# Side-chain requirements for a minibinder against a Medicago OTU domain

A shallow reading of a hydrophobic site suggests covering it with large nonpolar side chains, but each must fit, and any polar group buried along the way needs a partner. The OTU domain-containing protein of *Medicago truncatula* poses this problem with a surface of leucines, isoleucines and prolines on strands and loops, interspersed with charged residues. All structures and binding effects described here are computed, and are best taken as plausible estimates rather than measurements.

Target sequence: MIMRPYIEDIVNVRGDGNCGFWVIARHLGMDEDSHVLVRNSLIIELKNHKSDYLPIYGTKRRFKLILDGLHPPTSRSGIAPVDKWLTTPDMGHIIATCYNRAVVLLTLPKIGICETYFPIRSASPLKPHSNIMCLCLIPGHFLHVLLKEDSLLPPPCKERMNHKIGEAEK

Starting binder sequence: QNKEIELYAFAVFLALILQNLEKSGGGFSEEQKKRIRDFINEVAELEKDFSERKELQEEIKEIMEKIKKYLN

The 72-residue binder makes most of its contacts through helix 1, with helices 2 and 3 contributing at the margins. Each mutant is compared with the parent sequence, meaning the best design up to that point.

## 1. F39→M

Replacing F39 in helix 2 with methionine reduces predicted binding. The phenylalanine lies against target P5, Y6 and I7, whereas methionine keeps only Y6 and reaches M3. Binder F10 also shifts from target I7 and I10 toward I2 and M3, and the salt bridge from binder E6 to target R4 disappears. The ring may hold this loop in register better than a flexible chain does.

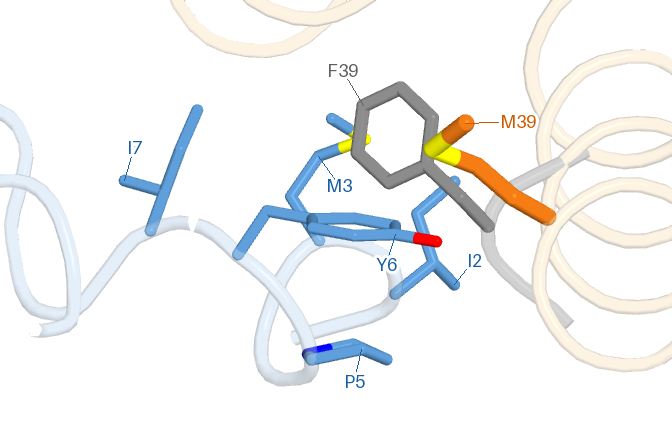
F39→M near target M3, P5, Y6 and I7, with the old side chain gray, the new one orange and target residues blue. These views use one predicted model apiece and draw its polar contacts as dashes; the discussion ignores those that don't recur across predictions.

## 2. V12→A

Predicted affinity rises with V12→A in helix 1. Alanine retains target L106 and T107 but no longer reaches L108 or C136. Elsewhere, binder N20 and E59 gain hydrogen bonds to the backbone of target L153 and K110, respectively, and binder K23 meets target P155. The smaller side chain plausibly lets the helix settle more favorably. This mutant becomes the parent sequence.

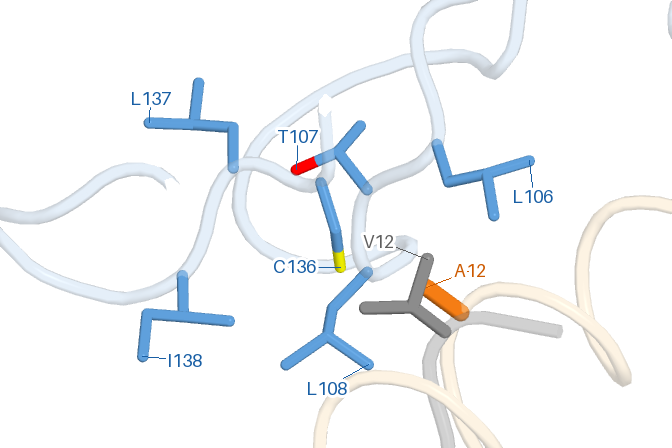
V12→A beside target L106, T107, L108 and C136.

## 3. A12→P + N41→Q

This pair lowers predicted affinity. Proline restores the contacts with target L108 and C136 that valine made, while binder Y8 loses target L108 and P139. Position 41, in helix 2, has no stable target contact with either residue. Proline is the likelier cause, since it adds bulk and cannot donate a helical hydrogen bond, but the replacements are not tested separately.

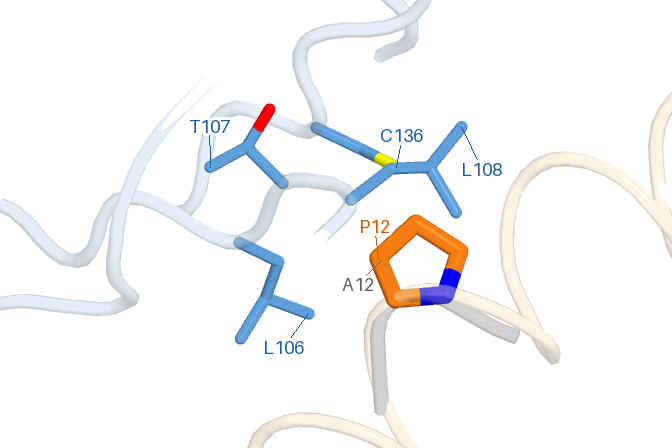
A12→P beside target L106, T107, L108 and C136.

## 4. I5→L

With I5→L, early in helix 1, predicted binding is essentially unchanged. Leucine keeps target N12 and L143 and gives up I10. Either branching pattern appears to serve at this edge of the site.

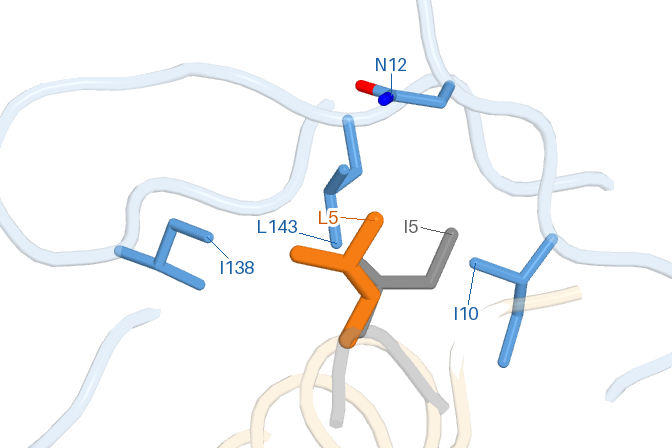
I5→L near target I10, N12 and L143.

## 5. R35→W

Predicted binding is reduced by R35→W in helix 2. Arginine touches target P5 and Y6, hydrogen-bonds to the backbone of P5 and D150, and forms a salt bridge with D150. Tryptophan retains only the P5 contact. Binder F13, L16 and F39 each lose a contact too, suggesting that the bulky indole disturbs neighboring packing.

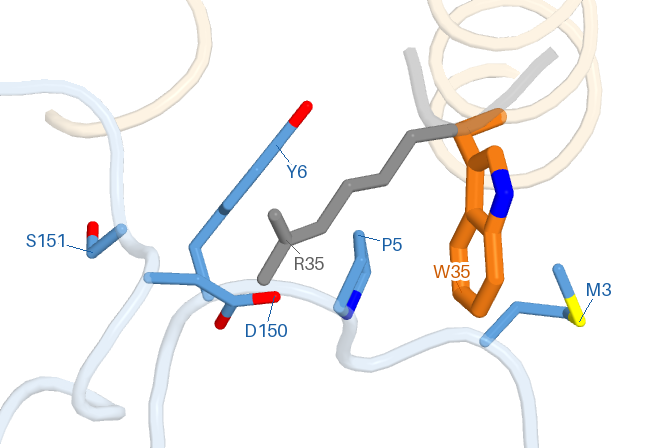
R35→W near target P5, Y6 and D150.

## 6. E59→D

Shortening E59 in helix 3 to aspartate leaves predicted affinity about the same. Glutamate rests against target P109 and K110 and hydrogen-bonds to the K110 backbone, while aspartate scarcely reaches K110. Binder E55 gains a salt bridge to that lysine, which may compensate.

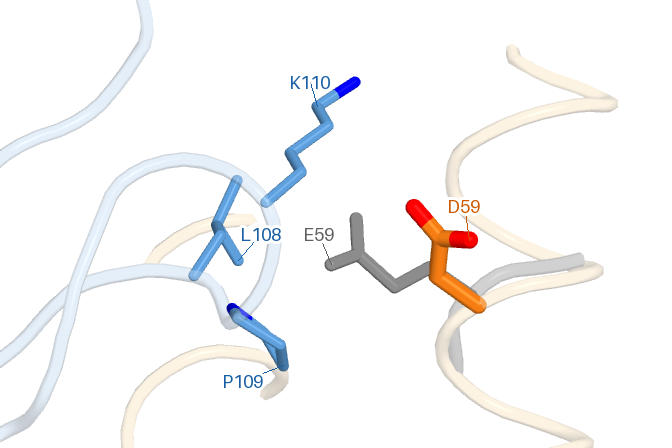
E59→D beside target P109 and K110.

## 7. I36→F

The helix 2 replacement I36→F has no clear effect on predicted binding. Isoleucine only grazes target Y6, and phenylalanine engages both Y6 and L152. However, binder F28 loses L152, and binder N20 and K23 lose their contacts with target L153 and P155. The ring seems to trade one set of interactions for another.

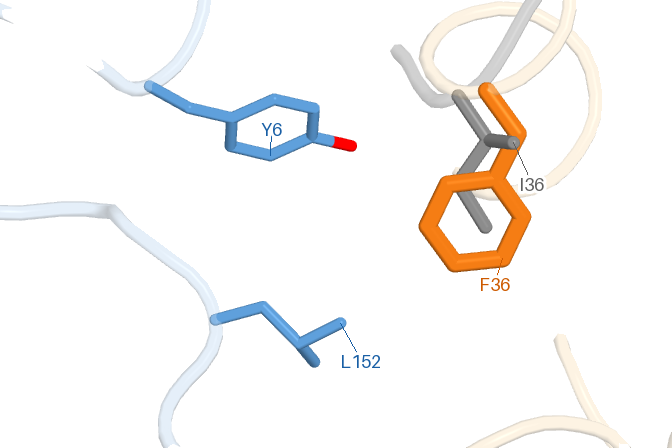
I36→F with target Y6 and L152.

## 8. E59→M

Predicted affinity also holds steady with E59→M. Methionine exchanges the contacts with target K110, including the hydrogen bond, for nonpolar contact with L108, and keeps P109. Position 59 apparently needs neither its charge nor that bond.

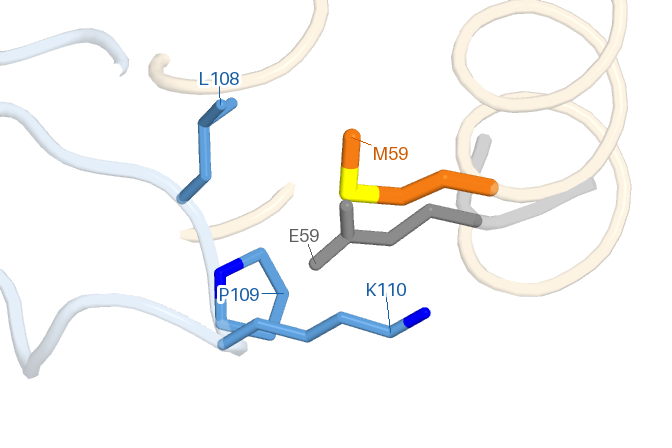
E59→M beside target L108, P109 and K110.

## 9. L16→N + R35→V

Together, these replacements improve predicted binding. In helix 1, asparagine keeps leucine's contacts with target L106, C114 and P154, and replaces nonpolar contact with L152 and L153 by a hydrogen bond to the L152 backbone. Its amide thus has a polar partner within hydrophobic surroundings. Valine 35 keeps target P5 and Y6 but gives up arginine's hydrogen bonds and salt bridge, which are therefore dispensable in this setting.

Binder F13 and N20 also gain contact with target L152, while binder E42 loses its salt bridge to target R4. Neither replacement can be credited alone, and both enter the parent sequence.

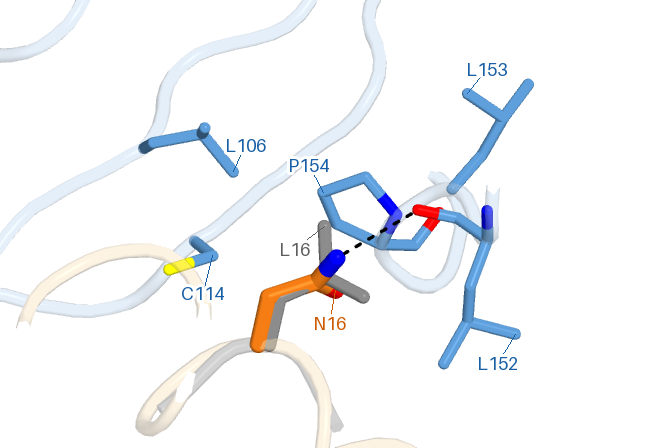
L16→N among target L106, C114, L152, L153 and P154.

## 10. F13→L + E55→V

Predicted affinity falls sharply for this mutant. In the middle of helix 1, F13 spans target Y6, I7, L106, L147 and L152, of which leucine reaches only Y6 and I7. In helix 3, valine removes the salt bridge between binder E55 and target K110. Binder I5 and E6 also lose target I10. An underfilled hydrophobic center is a plausible cause, although this pair cannot separate the two effects.

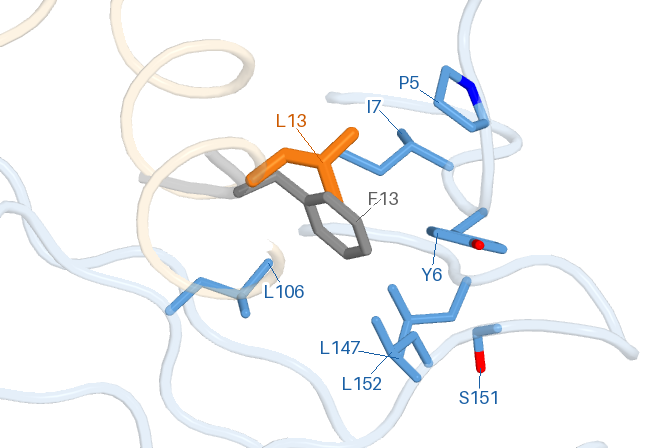
F13→L among target Y6, I7, L106, L147 and L152.

## 11. A9→I + F39→D

Here predicted binding is greatly reduced. In helix 1, isoleucine extends alanine's contact with target I10 to C136, L143 and V145, yet binder I5, E6 and F10 all lose I10, as though the helix were pushed away. Aspartate 39 makes only marginal contact with target P5 and Y6 and puts a charge where a ring lay. Either replacement could be responsible.

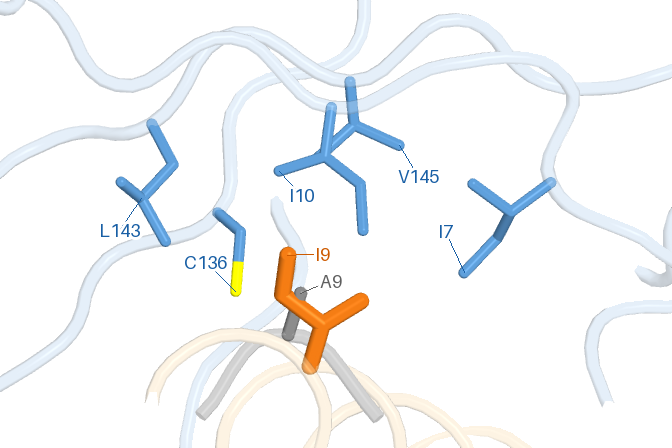
A9→I near target I10, C136, L143 and V145.

## 12. F39→K + I63→Y

Predicted affinity is much lower with this combination. Lysine touches target P5 and Y6, hydrogen-bonds to the P5 backbone and pairs with D150, but loses I7, as does binder F10. Tyrosine 63, in helix 3, meets target P109 just as isoleucine does. Its effect is not isolated, but all three replacements of F39 lose I7 and occur in poorer mutants, which points to the missing ring.

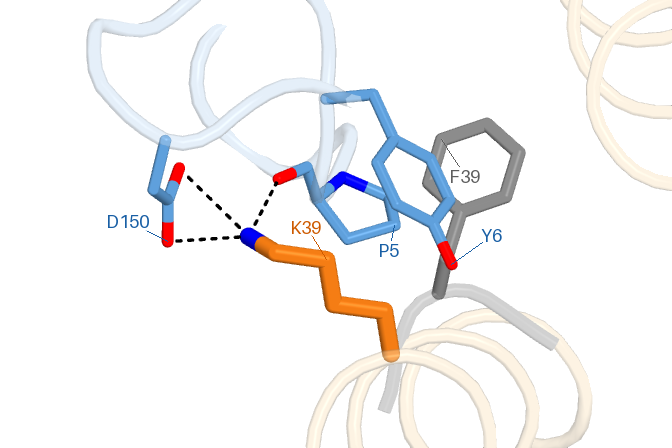
F39→K near target P5, Y6 and D150, with the old binder superimposed on the new pose.

## 13. I36→T

I36→T leaves predicted binding effectively unchanged. Threonine turns a glancing contact with target Y6 into a hydrogen bond. At this peripheral position, the bond may do little more than replace one to water.

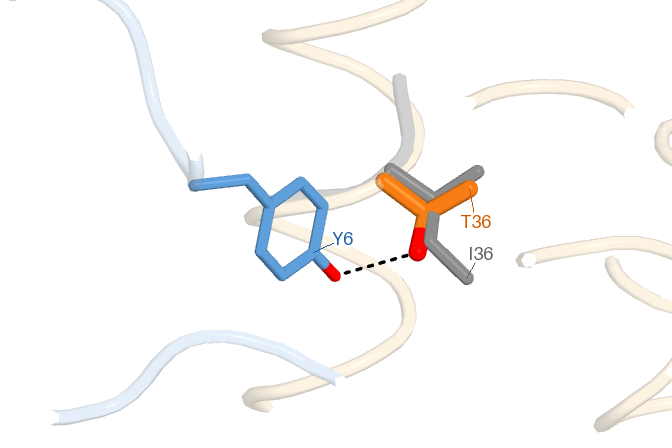
I36→T beside target Y6.

## 14. F13→L

On its own, F13→L lowers predicted affinity. Leucine again loses target L106, L147 and L152, binder I5 and E6 lose target I10, and binder F39 loses target I7. The large ring probably both fills the center and positions its neighbors. The decline is smaller than in mutant 10, so E55→V may have added to that loss.

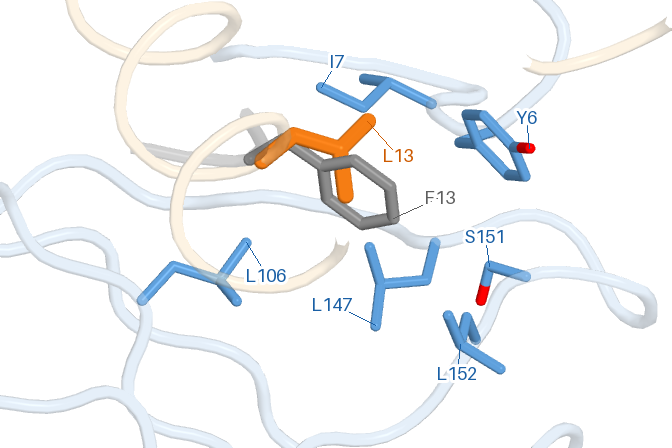
F13→L among target Y6, I7, L106, L147 and L152.

## 15. F10→L

Predicted affinity changes little with F10→L in helix 1. Leucine keeps target R4 but loses I7 and I10. Binder E42 regains its salt bridge to R4, and binder K23 is no longer close to the like charge of target K158. These shifts may offset the lost contacts, and this ring appears less important than F13.

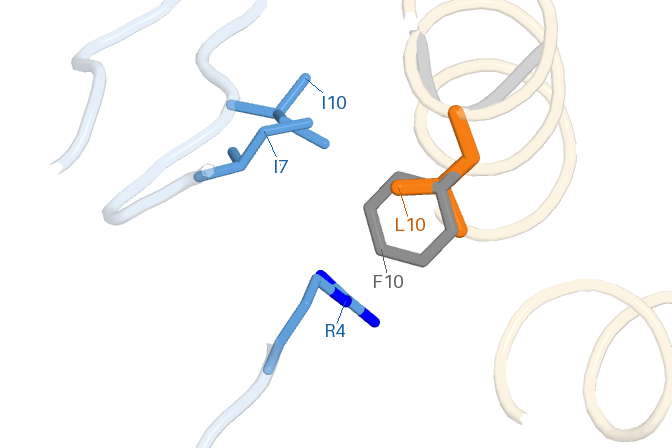
F10→L near target R4, I7 and I10.

## 16. E55→Q

Neutralizing E55 to glutamine neither clearly improves nor reduces predicted binding. The salt bridge to target K110 gives way to a faint contact, and binder K23 again ceases to lie near target K158. The ion pair appears dispensable, at least when the replacement stays polar and similar in size.

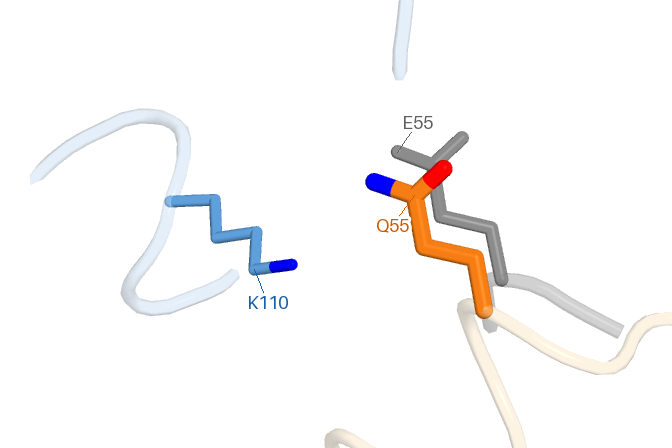
E55→Q beside target K110.

## What the predictions favor

The best design is mutant 9, which carries V12→A + L16→N + R35→V. It has higher predicted affinity than the starting binder, and its interface is modelled with confidence.

Final binder sequence: QNKEIELYAFAAFLANILQNLEKSGGGFSEEQKKVIRDFINEVAELEKDFSERKELQEEIKEIMEKIKKYLN

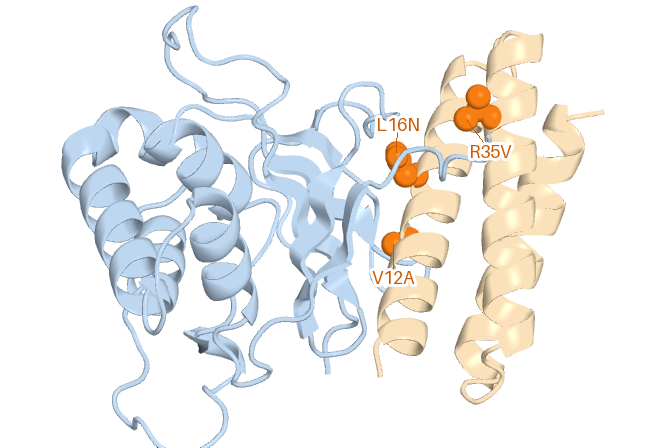
The final complex, with the target pale blue, the binder pale orange and side chains that differ from the start as orange spheres.

The predictions favor two aromatic anchors on the binder: F13, spanning target Y6, I7, L106, L147 and L152, and F39, covering target P5, Y6 and I7. Beside the target's L106–T107 strand, binder position 12 does best with a small alanine. Asparagine at 16, which bonds to the target L152 backbone, and compact valine at 35 are favored as a pair. Binder Y8, Q19 and N20 complete the modelled interface but are not varied.

Binder positions 5, 10, 36 and 59 tolerate the alternatives tried, as does position 55 with glutamine, and added peripheral contacts bring no clear predicted gain. The predictions argue against shrinking F13, replacing F39 with a flexible or charged chain, and placing tryptophan at 35. On the weaker evidence of paired replacements, they also disfavor proline at 12 and added bulk at 9.